# A nanobody against a Por secretion system sorting domain

The target is a Por secretion system C-terminal sorting domain from Chryseobacterium, and the binder is a nanobody (VHH) of 115 residues.

Target sequence: MGTLGTSEISNEKKKKNTINIYPNPVKDILYIKSSNEVTKAEIYDTVGRVINSMGVKENTVNVSDLPKGNYLIKLFLKDKVSVQKFIKD

Starting design: QVQLQESGGGLVQPGGSLRLSCAASGSGFSDYDMGWYRQPPGKQREWVATITSDGFIFYADSVKGRFAISRDNAKNTVYLQMNDLKPEDTAVYYCNADLGDDDSWGQGTQVTVSS

Co-folded model of the target and the binder:
């Protein structure tokens, strides 16, 4: 049984993936794949305005109420912060 | 992967200023999100500021208005300008370079705010 999904990211294998968000684009629920627990998320528009701040439960973020567009999401882990981009569809 | 070296720490009086530098060696600096973290005595490391590869800037609430992060991609360097320093800013400050699942940390530079 292969791990084909992770292998298809393989052109970028030199960079280990510790945090991924999906799907992108997203309609309703943004899922977070992370080796460390993510406890909080903050969503920003492309001019840096905070849109939402919420706790993260079961590595999901509900974005169903966001207008379509481009966003940044700041994810809080125990000892680091990660910023990811996503498209709301 | 980049190697990171912080500098600019020291002893400063409350209300004073310091500028930290973090020089990166290696390739791909402009692709990294750069950040500053600090570890106060006896506490866990906490996030201070981030500047993304695209130039977006974020600060912890405790430092907004007092600290300013910047980067110079031509010099492979990120900076932290710290103004109006307070005793609670005393910590070892660490530079972080983040490229997805590949992140690097410097050795840290001590900042002590005391009269």
């Amino acid at each position: 049984m292969g791990t084909l999904g992770t292998s298809e990211i393989s052109n970028e294998k030199k960079k280990k993936n510790t945090i991924n968000i999906y799907p992108n684009p997203v309609k309703d629920i943004l899922y977070i794949k992370s080796s460390n627990e993510v406890t909080k998320a903050e969503i920003y528009d492309t001019v840096g305005r905070v849109i939402n701040s919420m706790g993260v439960k079961e590595n999901t973020v509900n974005v169903s109420d966001l207008p379509k567009g481009n966003y940044l999401i700041k994810l809080f882990l125990k000892d680091k912060v990660s910023v990811q981009k996503f498209i709301k569809d | 992967q980049v190697q990171l070296q912080e500098s600019g720490g020291g002893l400063v009086q409350p209300g004073g200023s310091l500028r930290l530098s973090c020089a990166a060696s290696g390739s791909g600096f402009s692709d990294y999100d750069m950040g500053w973290y600090r570890q106060p005595p006896g506490k866990q490391r906490e996030w201070v500021a981030t500047i993304t590869s695209d130039g977006f800037i974020f600060y912890a609430d405790s430092v907004k208005g007092r600290f300013a992060i910047s980067r110079d991609n031509a010099k492979n360097t990120v900076y932290l300008q710290m103004n109006d320093l307070k005793p609670e800013d005393t910590a070892v400050y660490y530079c972080n370079a983040d490229l997805g699942d590949d992140d690097s940390w410097g050795q840290g530079t001590q900042v002590t705010v005391s009269s």

Every structure here is computed, and every verdict on binding is a prediction drawn from a modeled interface, with nothing measured. Residues are numbered sequentially along each chain, without an antibody numbering scheme.

The starting design meets the target's strands with CDR2 and part of its framework. Binder F58 lies against target Y44, L72, K74 and V83, with F56 beside it on T46 and L72. Framework residues W47 and Y37 cover target K74, K80 and V81. The acidic CDR3 faces the target's loops, where binder D98 and D103 pair with K80, and D101 and D102 meet the stretch from K15 to T18.

Each round makes one replacement in the incumbent, the best design so far, and compares the variant with it.

## The loop at K15 and the edge of the strands

Round 1 makes D101Y, and predicted binding is equivalent to the incumbent's. The binder's aspartate lies along target K15 through T18 and hydrogen-bonds to the backbone of K16 and N17, whereas tyrosine touches only N17. Those lost contacts apparently count for little in this pose. The aspartate stays.

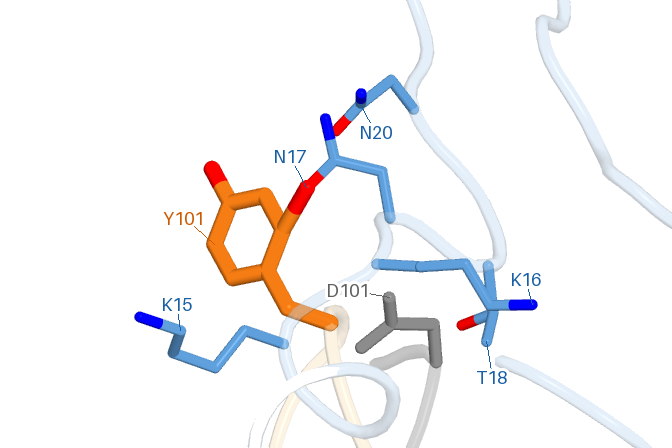
D101Y near target K15, K16, N17 and T18, with the old side chain gray, the new one orange and target residues blue, as in all the close-ups. These views use one predicted model apiece and draw its polar contacts as dashes; some don't hold up in repeat predictions, and the text doesn't count them.

Round 2 tries F56W in CDR2, and we would expect weaker binding than the incumbent's. Phenylalanine rests on target T46 and L72, but the tryptophan variant cannot be placed with confidence. Its two fused rings may be too broad for this position.

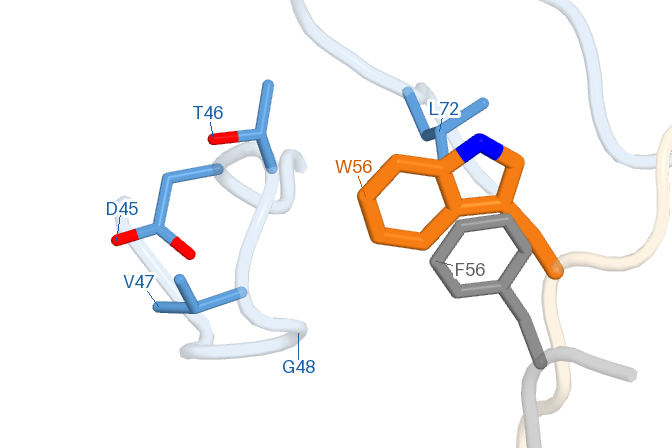
F56W with target D45, T46, V47, G48 and L72.

With D54E, in round 3, binding probably deteriorates. Binder D54 forms a salt bridge with target K85, and the glutamate variant yields no reliable model of the complex. The charge is the same, so the likely difficulty is the extra methylene, which changes the reach of the carboxylate and its fit to the binder's own loop.

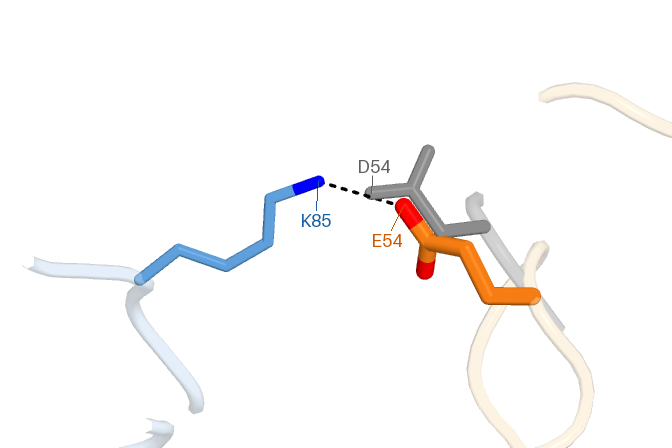
D54E beside target K85.

For the binder carrying D102S, in round 4, the modeled association is on par with the incumbent's. The aspartate lies against target K15 and forms a salt bridge with it, while serine only grazes N17. Neighboring binder D101 also loses touch with K15 and T18. An ion pair with a flexible loop lysine may gain little over leaving both charges in water. The starting design remains the incumbent.

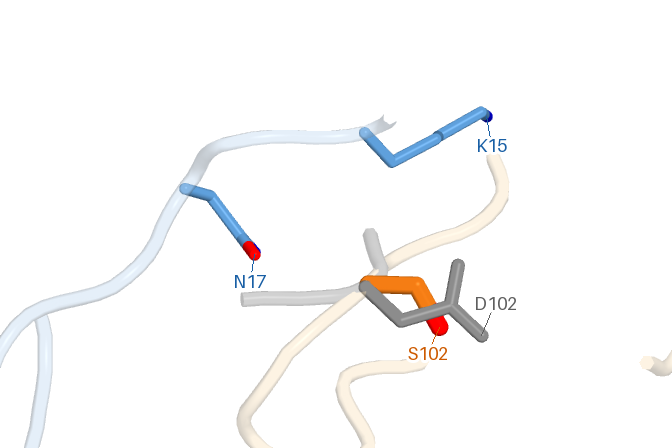
D102S with target K15 and N17.

## CDR2 against the strands

When round 5 introduces F58V, predicted binding improves. Phenylalanine spans target Y44, L72, K74 and V83, whereas valine keeps only Y44 and V83, and the pose shifts. Binder T50 now meets V83, F56 reaches K85 and D103 settles against K80, while T52 leaves V83 and D101 leaves K15.

A side chain that touches less can thus serve the interface better. One reading is that the ring props the partners apart, and that compact, nonpolar valine lets the surrounding residues seat more closely. F58V is carried forward.

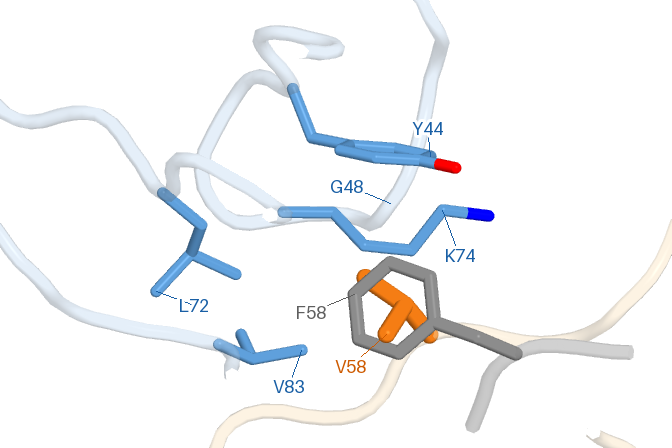
F58V among target Y44, G48, L72, K74 and V83.

Round 6 makes F56M, and the prediction is worse than for the new incumbent. Methionine retains target T46 and L72 but gives up K85, and a new contact between binder Y37 and target V81 does not compensate. A flat, rigid ring probably supports the hydrocarbon stem of a lysine better than a flexible chain does. The replacement is dropped.

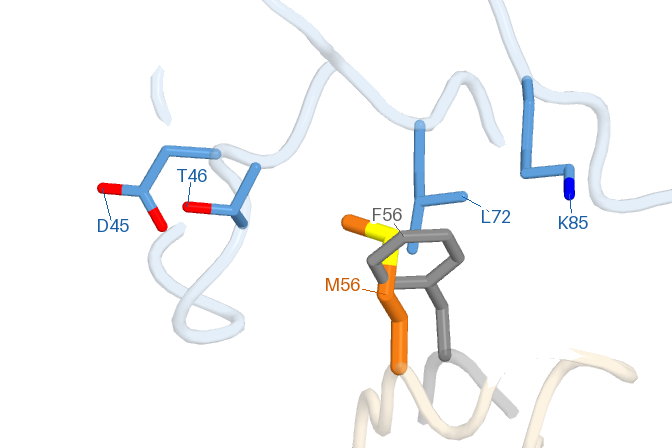
F56M with target D45, T46, L72 and K85.

## CDR3 among the target's loops

For D101N, in round 7, we would expect much weaker binding. In the incumbent as now modeled, binder D101 has new surroundings: it lies against target I19 and S35, hydrogen-bonds to S34, N36 and the backbone of S35, and bonds to T18 through its own backbone. The asparagine variant has no dependable placement. Asparagine has nearly the same shape, which suggests that this site needs the charged carboxylate and its two accepting oxygens.

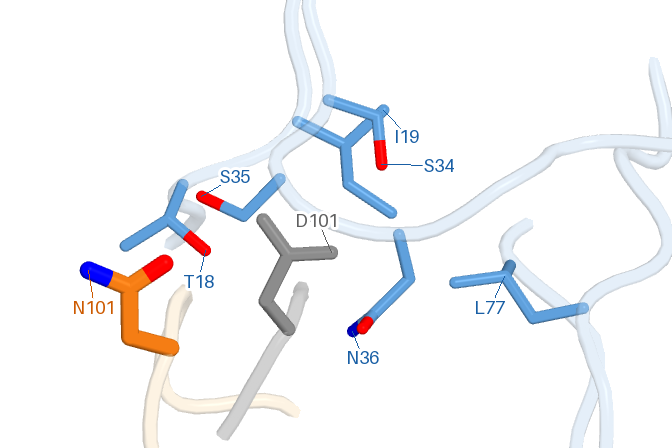
D101N laid onto the earlier design's pose, with target T18, I19, S34, S35 and N36.

Round 8 brings D98E, and binding probably deteriorates sharply. Binder D98 makes both a salt bridge with target K80 and a hydrogen bond to S82. With glutamate, the model finds no convincing arrangement. As at position 54, keeping the charge is insufficient, and a longer side chain may be unable to satisfy both partners at once.

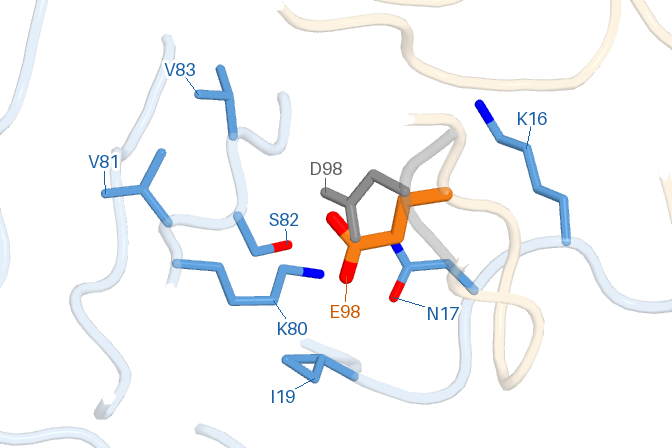
D98E laid onto the earlier design's pose, with target N17, K80, V81 and S82.

In round 9, the binder carrying G100K is strongly disfavored in the prediction. Binder G100 hydrogen-bonds through its backbone to target N17 and K80, and the lysine variant's position is uncertain. Lysine adds bulk where the main chain itself meets the target. It also brings positive charge toward a surface rich in lysines, and this round cannot separate the two effects.

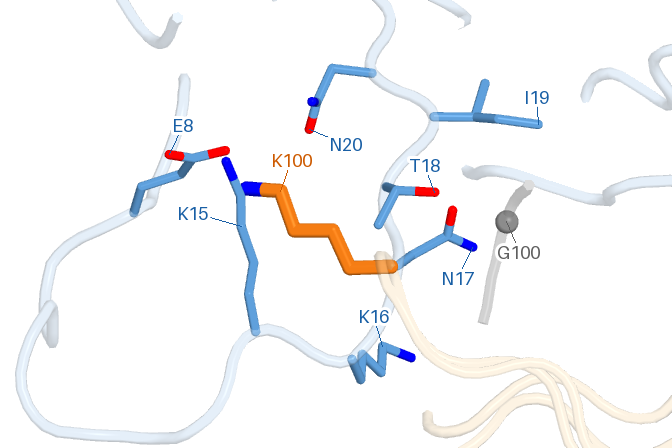
G100K laid onto the earlier design's pose, with target K15, K16, N17, T18 and I19.

When round 10 introduces D101G, computed binding is greatly weakened. Glycine has no side chain to continue the aspartate's hydrogen bonds around target S34, S35 and N36, and no trustworthy complex emerges. It may also loosen CDR3. Taken with D101N, this points to the carboxylate as an anchor of the shifted pose.

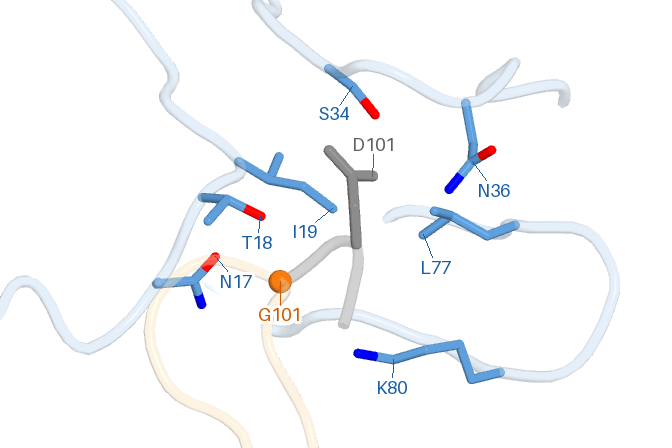
D101G laid onto the earlier design's pose, with target T18, I19, S34 and N36.

## Contacts across the three CDRs

Round 11 makes D33N in CDR1, with an equivalent predicted result. The binder's aspartate forms a salt bridge with target K16, whereas asparagine hydrogen-bonds to the backbone of V83. One polar contact seems to stand in for the other. As with D102S, an ion pair to this run of lysines appears dispensable. The incumbent keeps D33.

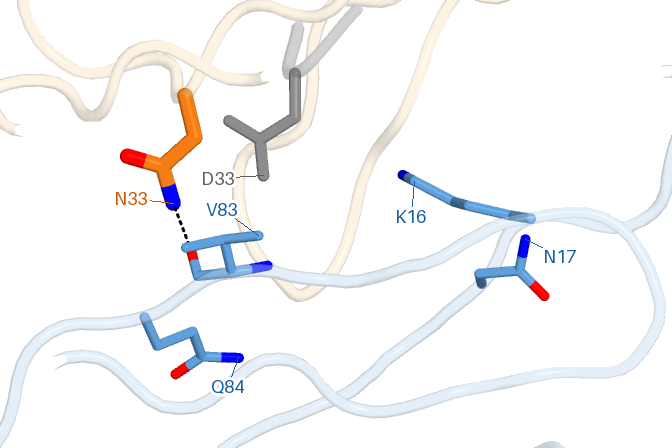
D33N with target K16, N17, V83 and Q84.

For G100N, in round 12, we would expect far weaker binding than the incumbent's. The glycine's backbone bonds to target N17 and K80 give way to a complex that cannot be modeled reliably. Asparagine is neutral and often tolerates glycine-like turns, so charge repulsion cannot be the whole explanation at this position. Lack of room is a plausible one.

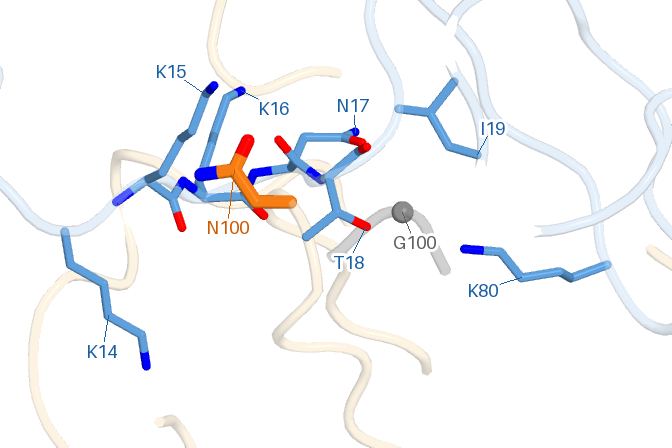
G100N laid onto the earlier design's pose, with target K16, N17, T18, I19 and K80.

With T52G, in round 13, binding probably suffers severely. Binder T52 only brushes target V83, yet the glycine variant has no well-defined placement. So light a contact does not explain the size of the change. The branched threonine may help hold CDR2 in shape, a job that flexible glycine would do poorly.

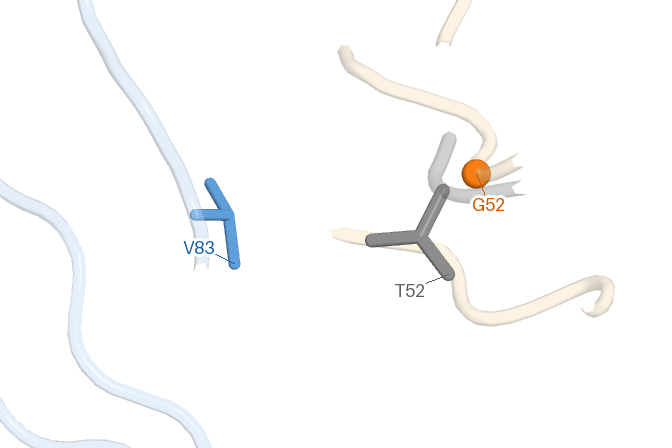
T52G beside target V83.

For the binder carrying D101F, in round 14, the computed association is heavily disfavored. A phenyl ring cannot reproduce the aspartate's hydrogen bonds around target S34, S35 and N36, and the model does not settle on a pose. The similar tyrosine is tolerated in round 1, but that is before F58V, when D101 lies elsewhere. The likeliest inference is that tolerance at this position depends on the pose.

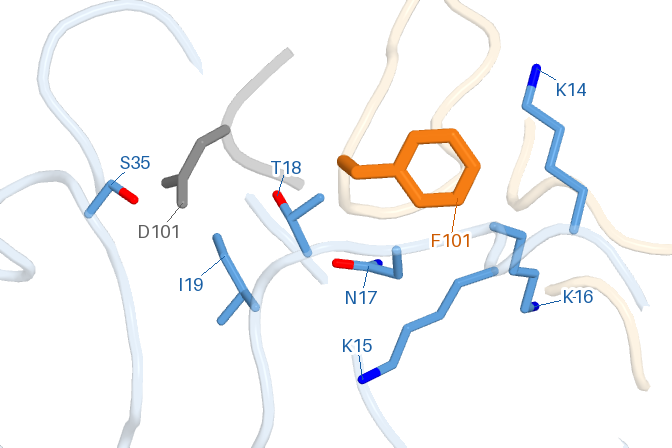
D101F laid onto the earlier design's pose, with target N17, T18, I19 and S35.

When round 15 introduces G100A, predicted binding is again greatly weakened. A single methyl group is enough to leave the placement in doubt, where glycine bonds to target N17 and K80. Lysine, asparagine and alanine all fare alike, suggesting that the site has no space for a side chain or needs backbone angles that suit glycine best. The incumbent still carries only F58V.

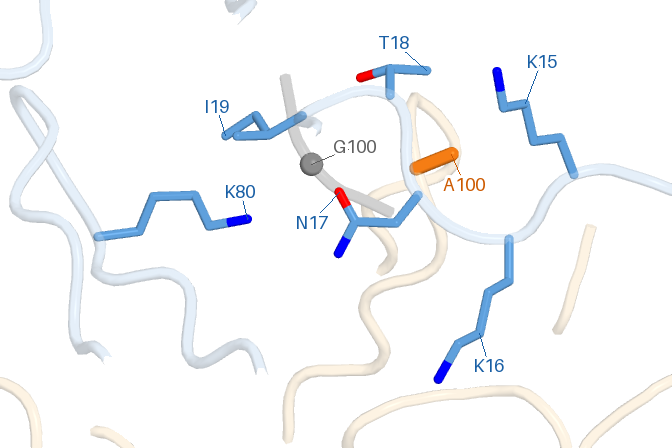
G100A laid onto the earlier design's pose, with target N17, T18, I19 and K80.

## Around target K85 and K80

Round 16 makes F56Y, and predicted binding is far better than the incumbent's. Tyrosine keeps the phenylalanine's contacts with target L72 and K85 and lets go of T46. Elsewhere, binder T52 returns to V83, and D31 in CDR1 comes against K14 and hydrogen-bonds to the backbone of K15.

Alongside the tryptophan and methionine variants, this suggests that a single six-membered ring fits best, perhaps with a polar tip suited to the nearby lysine. No hydrogen bond from the hydroxyl to the target appears, however, so the gain may come from a subtle reseating of the whole binder. F56Y joins F58V in the incumbent.

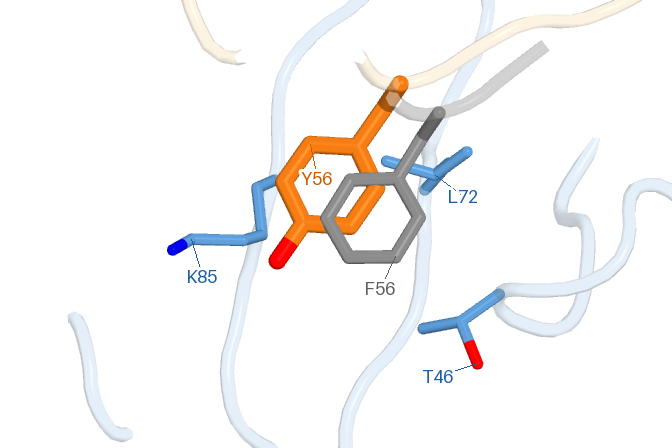
F56Y with target T46, L72 and K85.

For D103Y, in round 17, we would expect much weaker binding. Binder D103 lies against target K80 and forms a salt bridge with it, and the tyrosine variant cannot be positioned with any certainty. The replacement removes a charge and adds bulk, either of which could disturb a lysine also held by binder D98 and Y37. The aspartate is kept.

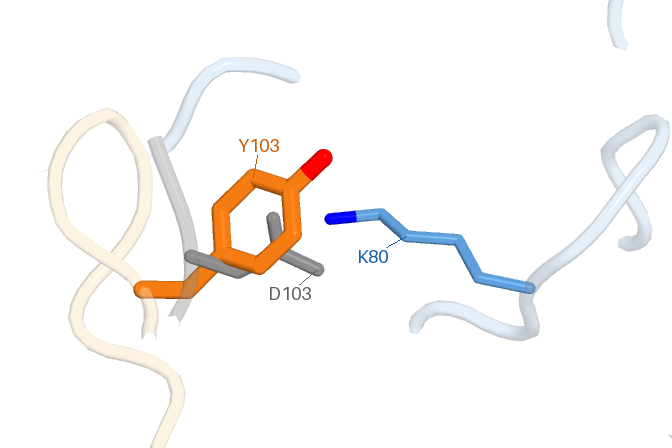
D103Y beside target K80.

## The whole interface

The best design overall is F56Y/F58V. Its interface is modeled with confidence, and it is predicted to bind far better than the starting design.

Final sequence: QVQLQESGGGLVQPGGSLRLSCAASGSGFSDYDMGWYRQPPGKQREWVATITSDGYIVYADSVKGRFAISRDNAKNTVYLQMNDLKPEDTAVYYCNADLGDDDSWGQGTQVTVSS

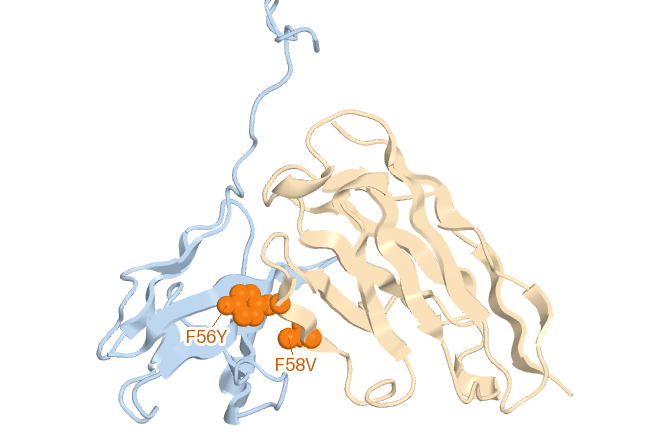
The final complex, with the target pale blue, the binder pale orange and the side chains that differ from the start as orange spheres.

On the target's strands, the predictions favor nonpolar contact from side chains of the proper size. Binder position 58 does better with compact valine than phenylalanine against Y44 and V83. Position 56 does best with tyrosine against L72 and K85, while tryptophan and methionine are disfavored. Threonine is preferred to glycine at 52, next to V83. Binder W47, Y37 and T50 complete this face, though none is varied.

Among the target's loops, the predictions favor short acids and a close-fitting backbone. Binder D98 and D103 hold K80, L99 and G100 hydrogen-bond through their main chain to T18 and N17 respectively, and D101 bonds to S35. Salt bridges from binder positions 33 and 102 to target K16 and K15 appear optional.

The changes to avoid are lengthening aspartate to glutamate at 54 or 98, putting tyrosine at 103, adding even a small side chain at 100, and removing the carboxylate at 101 once valine occupies 58.